# Shaping a nanobody against Heme exporter protein A

The target is Heme exporter protein A from Gammaproteobacteria: MPAPLQQAPLLQASQLYCERDERVLFARLDFTLHSGELVQVEGPNGAGKTTLMRSLTGLNQYFEGEVRWRGYSLAQDTTAFHAETLALGHHSGIKLPLTPTENLRWIAAARGISLHDLDARIAFSLDAVGLSGFEHQPAHTLSAGQKRRITLARLFLEPATLWVLDEPFSAIDKAGVAALEGLLGDHIQRGGAALVVTHHDLRLARPHHRLLLGQGRRGEWQWQEAVAA

The starting binder is a nanobody, numbered sequentially rather than by an antibody scheme: EVQLVESGGGLVQAGGSLRLSCAASGSTGISAVRRWYRQAPGKQRELVASISYFGVTDYVDSVKGRFTISRDNAENTLYLQMNSLKPEDTAVYYCWDASWDFSVRSYWGQGTQVTVSS

A model of the two together, with the target as the first chain:
Amino acid sequence: MPAPLQQAPLLQASQLYCERDERVLFARLDFTLHSGELVQVEGPNGAGKTTLMRSLTGLNQYFEGEVRWRGYSLAQDTTAFHAETLALGHHSGIKLPLTPTENLRWIAAARGISLHDLDARIAFSLDAVGLSGFEHQPAHTLSAGQKRRITLARLFLEPATLWVLDEPFSAIDKAGVAALEGLLGDHIQRGGAALVVTHHDLRLARPHHRLLLGQGRRGEWQWQEAVAA
Amino acid sequence: EVQLVESGGGLVQAGGSLRLSCAASGSTGISAVRRWYRQAPGKQRELVASISYFGVTDYVDSVKGRFTISRDNAENTLYLQMNSLKPEDTAVYYCWDASWDFSVRSYWGQGTQVTVSS
């Protein structure tokens, strides 16, 4: 049983190709992500990092190639993928007239999250990100860092196997960076997986893969396999 | 089930320093908030300091500027650095944790004695 001794992959990207405004962002892009693995996505601004993340999560459909979740093509059915995936985009996506509690309750409803103790979980999530005492005032009254923490509270609220995080370290202080690194490490150790767009030098207990975009004008990319630190 | 074990208490002269530690074990969940409480003889247990998972801190007024709470999420350990200690800081200090396991739960340590002599 030589070839299939490892776990089956969670996410498979095969022969991805995407161009925008006559610039090839990535071409013939292949990678596989297994349980317990993290991929750090890097590259210069404009290299297609956000486009790749949107292509992988179904928010961009203008690409060639195939994405599979647990062996099943996302072109046919995305239900299981979306149920197991938490995607946090570059922008917060919060509704400024709503309180942090109302934002998380709305997101839980929109995501179809059915927790019998939802309100307790929301309070727990807001406590974790340091928003205790701010749960019930409109988001527009909060600092930029506090608003960012509403978005990050979703990591404590929503069960997910795959985390897709676009620049999650922006606008947070050193303590928050260390906490998020610890949270990522914990997620991976429990068998989760992550795709993270960041230039931050991730300090994780386990080694992680790196995907470098923008390695040439023809959509060249480089994969750097995880190595023990 | 989380178990919390405090250490680092003892006898110290006024103006001195102590560093309390609280080690957490048995948890597979992530701690949202950790706190130090204290209870002096004949008094109610009072909050001393709290710290969120993301490092946001809060302190009771009587210890601001003298005590510093910190946490190491990787080692699952909570700290309280107590400087410029006063006799009124004499109390049993308790570690407290709110963690997610299958539901949101809170846990208490058994406490460690701090005694500040004049």

Every structure and outcome here comes from computational prediction, and none has been measured at the bench.

## 1. V33L

If V33L were made, would binding suffer? No, it is predicted to hold steady. The binder's Val33, in CDR1, rests against the target's Asp127, and leucine does the same. The extra carbon finds no new partner, so the starting design remains the parent, the best design so far.

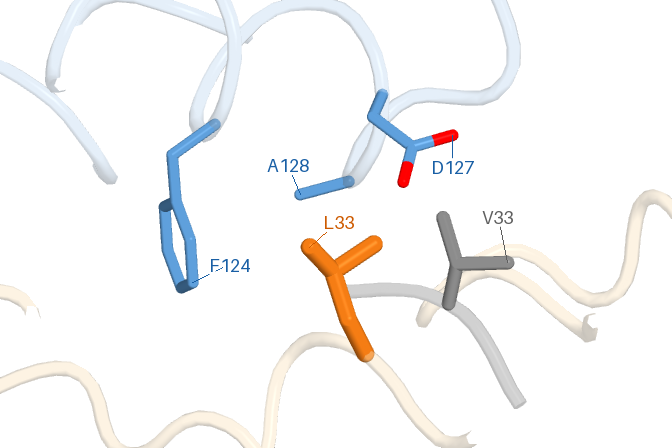
V33L, with the old side chain gray, the new one orange, and target residues Phe124, Asp127 and Ala128 blue. These views use one predicted model apiece and draw its polar contacts as dashes; a bond that most other predictions lack is treated as absent in the text.

## 2. F54K

Would you expect F54K to loosen the binder's hold? Yes, the predicted hold is far looser. Phe54, in CDR2, makes a backbone-to-backbone hydrogen bond with the target's Ala128 and nestles among Val129, Arg149, Leu152, Phe156, Gly176 and Ala179. With lysine, the binder cannot be placed reliably. A positive charge probably sits badly in this mostly nonpolar pocket, especially beside an arginine. We keep the parent.

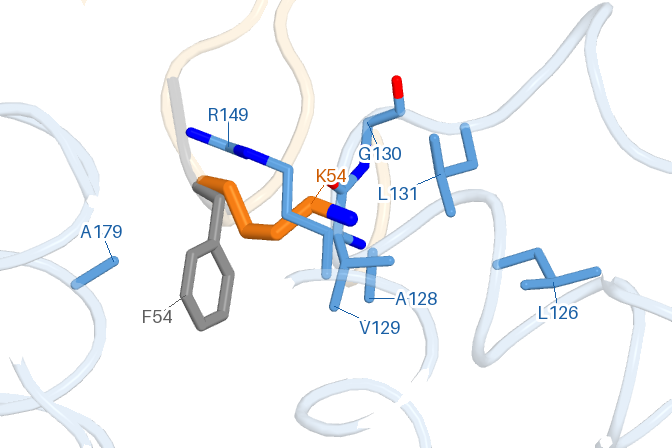
F54K overlaid on the parent's pose, near target residues Val129, Arg149 and Ala179.

## 3. T28V+F54Y+S103T

Is T28V+F54Y+S103T something we'd regret ordering? Probably, since predicted binding gets worse. In the parent, Thr28 in CDR1 only grazes the target's Arg190, and Ser103 in CDR3 its Asp117, while Phe54 fills the pocket. The variant has no dependable pose. Burying tyrosine's hydroxyl may be costly, but we cannot blame one swap among three, and none is kept.

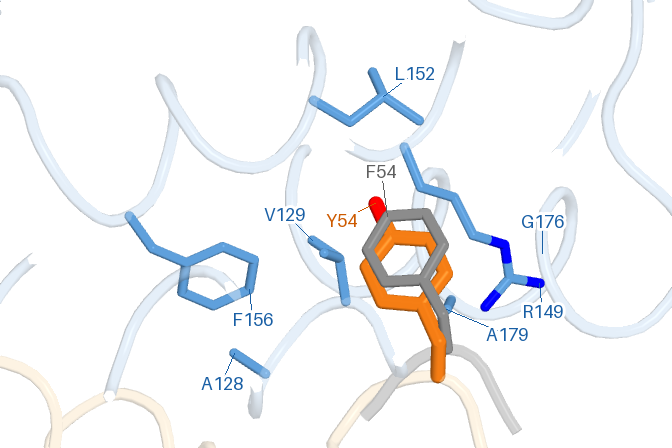
F54Y among target residues Val129, Arg149, Leu152 and Phe156.

## 4. S52D

True or false: with S52D, the binder no longer binds as well as the parent. True, it is predicted to bind less well. Ser52, in CDR2, brushes the target's stretch from Asp127 to Gly130. With aspartate, the binding position becomes uncertain. Repulsion from Asp127 is a plausible cause, as is crowding by a larger side chain. Serine stays.

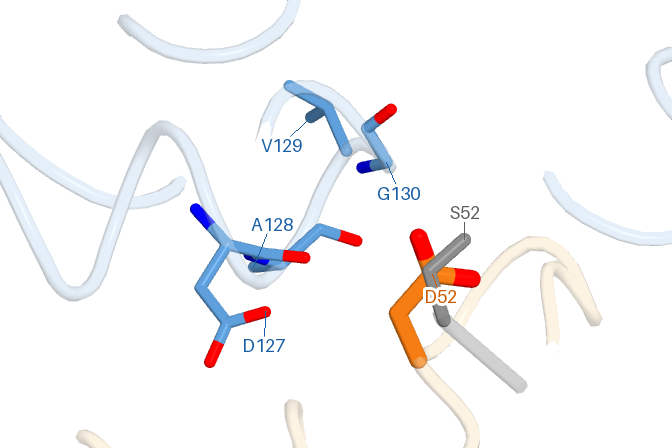
S52D beside target residues Asp127 through Gly130.

## 5. Y53D

Could Y53D give the binder a tighter hold? No, the modelled hold is much looser. Tyr53, in CDR2, pairs its backbone with that of the target's Ala128, lies against Ala128, Phe156, Ala179 and Leu183, and hydrogen-bonds to Leu183's backbone. No trustworthy complex emerges with aspartate. A short, charged group likely cannot replace a broad ring on this greasy surface, so we retain tyrosine.

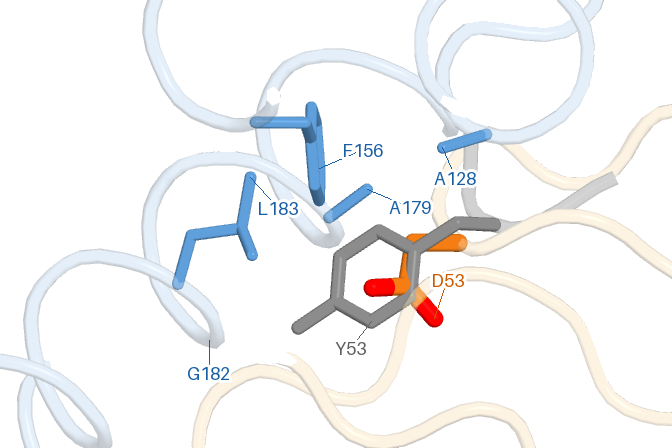
Y53D with target residues Ala128, Phe156, Ala179 and Leu183.

## 6. I30M

If we made I30M, would binding suffer? No, computed binding stays about level. Ile30, in CDR1, leans on the target's Phe156 and Leu183. Methionine, also nonpolar but longer, keeps both and reaches Trp163. That added contact brings no evident benefit, and the parent stands.

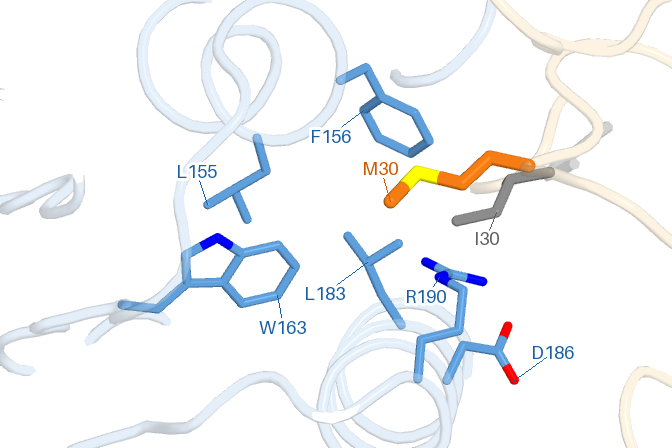
I30M near target residues Phe156, Trp163 and Leu183.

## 7. A98H

Would you expect A98H to loosen the hold? No, it is predicted to tighten it. Ala98, in CDR3, hardly reaches the target's Phe124, whereas histidine settles against it. The binder's Val104 also gains contact with the target's Ala120. Histidine's ring probably fills space beside Phe124 that a methyl group leaves open. This variant becomes the parent.

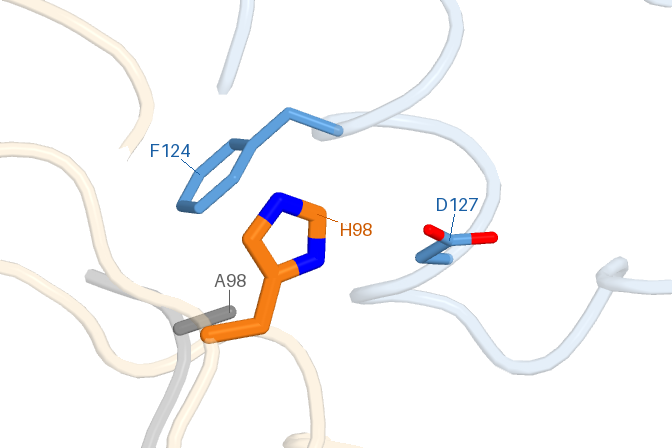
A98H beside target residues Phe124 and Asp127.

## 8. V104I

Would we regret ordering V104I? Not really, as predicted binding is essentially unchanged. Val104, in CDR3, meets Ala120 and Phe124 on a target helix. The slightly larger isoleucine extends to Arg121 too, without a clear gain, so the parent keeps valine.

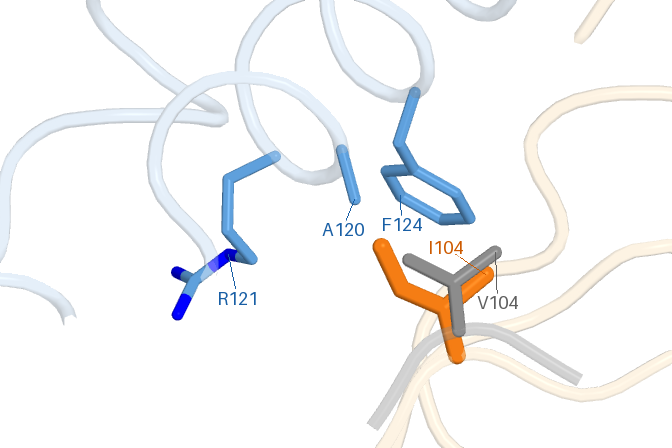
V104I with target residues Ala120, Arg121 and Phe124.

## 9. I30M+S52I+S99A

True or false: I30M+S52I+S99A binds less well than the parent. True, and by a wide predicted margin. The parent's Ile30 contacts the target's Phe156, Ser52 skims Asp127 through Gly130, and Ser99 in CDR3 just reaches Phe124. The variant's placement is too uncertain to read contacts from. Since I30M alone is tolerated in the earlier parent, bulk at position 52 is a reasonable suspect, though S99A or the combination could be responsible. All three are dropped.

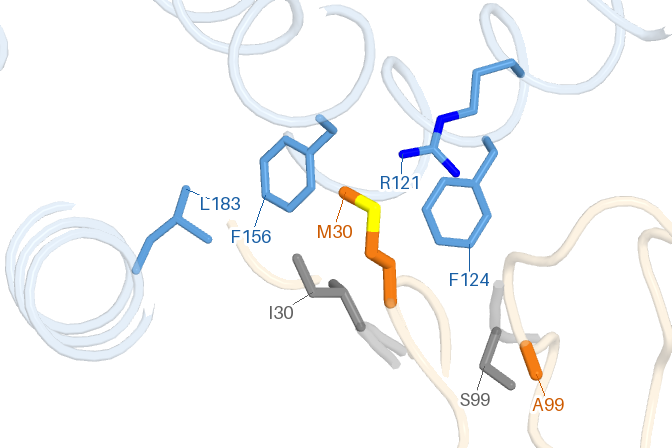
I30M and S99A overlaid on the parent's pose, with target residues Phe124, Phe156 and Leu183.

## 10. S52N+Y53N+G55L

Could S52N+Y53N+G55L tighten the hold? No, the predicted hold is far weaker. In the parent's CDR2, Ser52 lightly meets the target around Ala128 and Gly55 grazes Ala175, while Tyr53 covers Ala128, Phe156, Ala179 and Leu183. The variant finds no convincing pose. Losing the ring would fit what we see with Y53D, but these swaps cannot be separated. The parent stays.

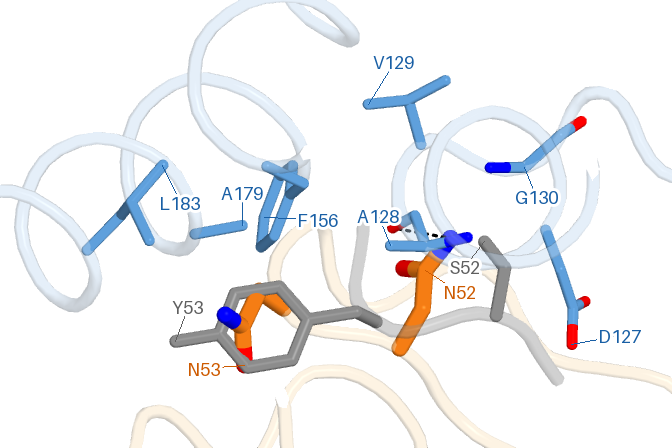
Y53N and S52N near target residues Asp127, Ala128, Phe156 and Leu183.

## 11. V33L+F54L+V104I

If V33L+F54L+V104I were made, would binding suffer? No, predicted binding actually improves. Leu54 preserves the backbone bond to the target's Ala128 and the contacts with Val129 and Ala179, trading Leu152, Phe156 and Gly176 for Leu180. The pocket therefore seems to accept a nonpolar side chain without a ring. Leu33 still rests on the target's Asp127, and Ile104 adds its Arg121.

Elsewhere, the binder's Ile30 now meets the target's Phe124, and His98 hydrogen-bonds to Asp127. V33L and V104I are each neutral alone, but F54L is not tested alone, so the credit belongs to the set. All three enter the new parent.

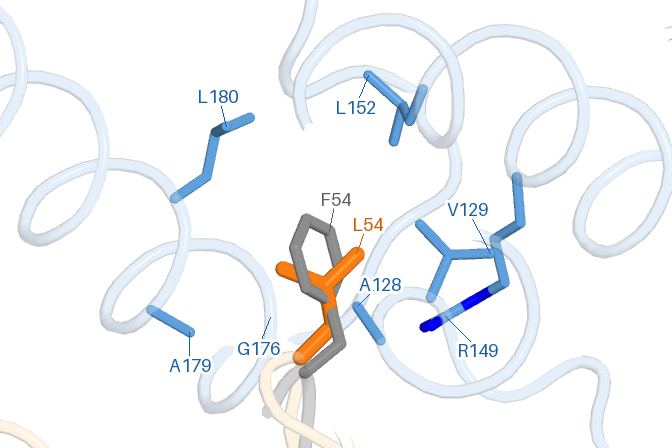
F54L among target residues Ala128, Val129, Ala179 and Leu180.

## 12. L33R+R34M+W100Y

Is L33R+R34M+W100Y an order we'd regret? Probably, because modelled binding worsens. Arg33 keeps leucine's contact with the target's Asp127 and adds a salt bridge. Binder position 34 has no lasting contact either way. In CDR3, Tyr100 lies on the target's Arg121 and Phe124 just as Trp100 does, but the binder's Ile30 loses Phe124. The salt bridge may not repay the loss of nonpolar surface, although no single swap can be blamed. We keep the parent.

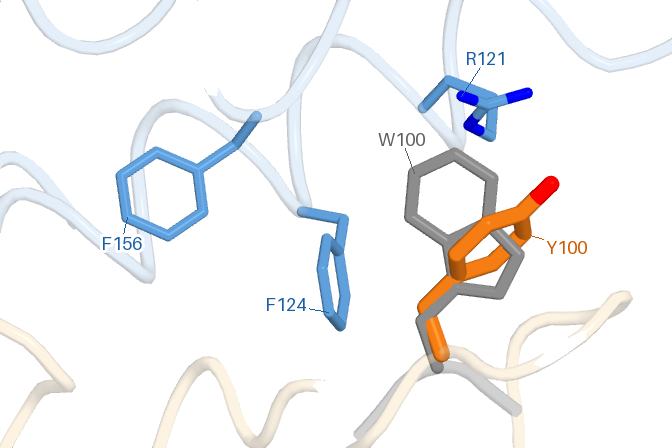
W100Y with target residues Arg121, Phe124 and Phe156.

## 13. L33T

True or false: with L33T, binding falls short of the parent's. True, it is predicted to fall far short. Where Leu33 presses against the target's Asp127, threonine hydrogen-bonds to that residue's side chain and backbone. These contacts alone do not explain so large a drop. Valine, about threonine's size, matches leucine in the starting design, so polarity is the likelier problem: the new bonds may not make up for those lost with water. Leucine stays.

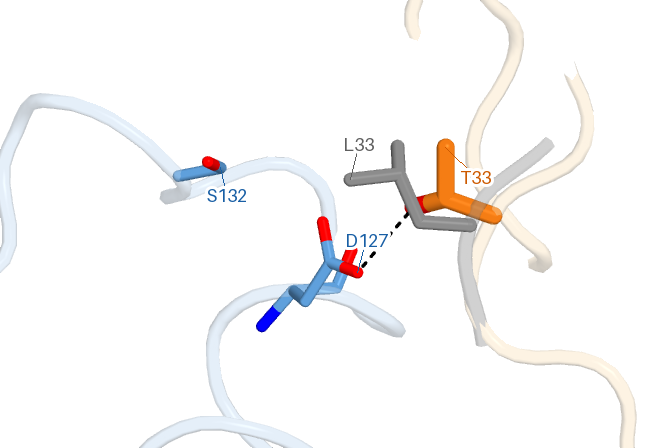
L33T beside target residues Asp127 and Ser132.

## 14. G55M

Could G55M give a tighter hold? Yes, the predicted hold is tighter. Gly55, in CDR2, makes no consistent contact in this parent, while methionine lies across the target's Ala175 and Ala179. These small helix residues plausibly leave a shallow nonpolar surface that a flexible side chain can cover. The swap is carried forward.

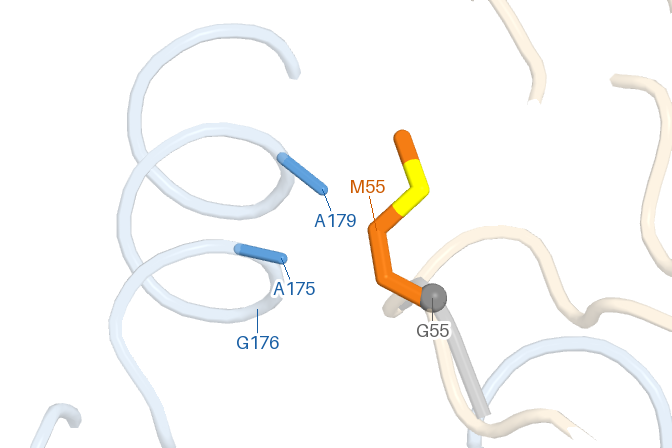
G55M with target residues Ala175, Gly176 and Ala179.

## 15. T28D+D58N+S99V

If T28D+D58N+S99V were made, would binding suffer? No, it is expected to stay about the same. Binder positions 28 in CDR1 and 58 in CDR2 lack stable target contacts before and after, and Val99, like serine, only brushes the target's Phe124. These sites seem too peripheral for the swaps to matter, and the parent is retained.

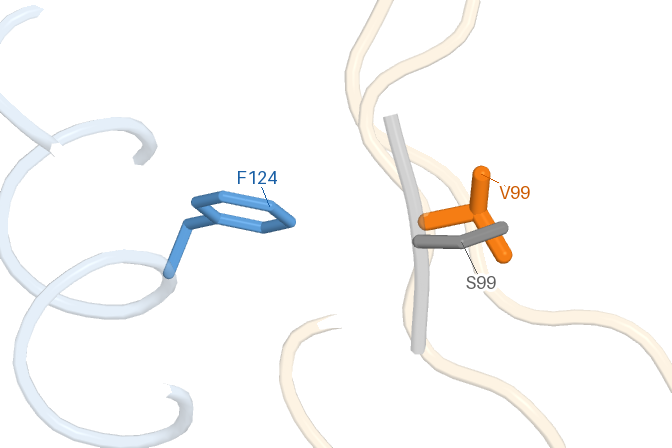
S99V beside target residue Phe124.

## What the target favors

The best design carries V33L+F54L+G55M+A98H+V104I and is predicted to bind far better than the start, with a confidently modelled interface: EVQLVESGGGLVQAGGSLRLSCAASGSTGISALRRWYRQAPGKQRELVASISYLMVTDYVDSVKGRFTISRDNAENTLYLQMNSLKPEDTAVYYCWDHSWDFSIRSYWGQGTQVTVSS

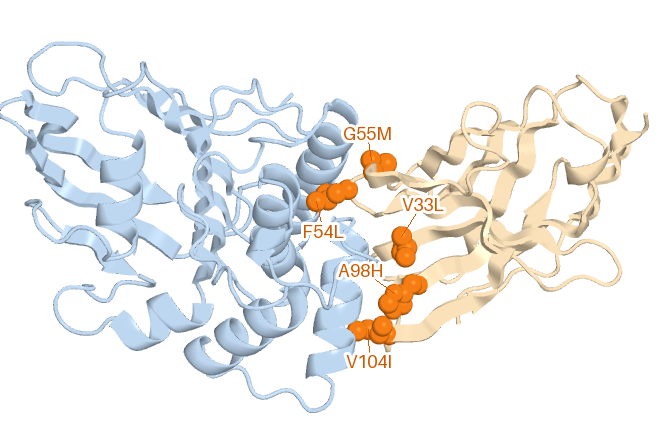
The final complex, with the target pale blue, the binder pale orange and side chains changed from the start as orange spheres.

The predictions favor a largely nonpolar binding face. In CDR2, positions 53 and 54 bond through their backbones to the target's Ala128. Position 53 suits a broad ring over Phe156 and Leu183, position 54 a hydrophobic side chain such as leucine or phenylalanine beside Val129, and position 55 a methionine across Ala175 and Ala179. The binder's Val56 borders this patch at the target's Gly130 and Arg149.

The target's Phe124 is the other center, surrounded by the binder's Ile30, Ala32, His98, Trp100 and Ile104. Histidine is favored over alanine at 98, where it can also bond to the target's Asp127, while positions 30, 33 and 104 tolerate modest nonpolar exchanges.

The predictions argue against aspartate at 52 or 53, lysine at 54 and threonine at 33, and more tentatively against enlarging Ser52. An added hydrogen bond or salt bridge is no guarantee of better predicted binding here, particularly when it replaces a nonpolar side chain.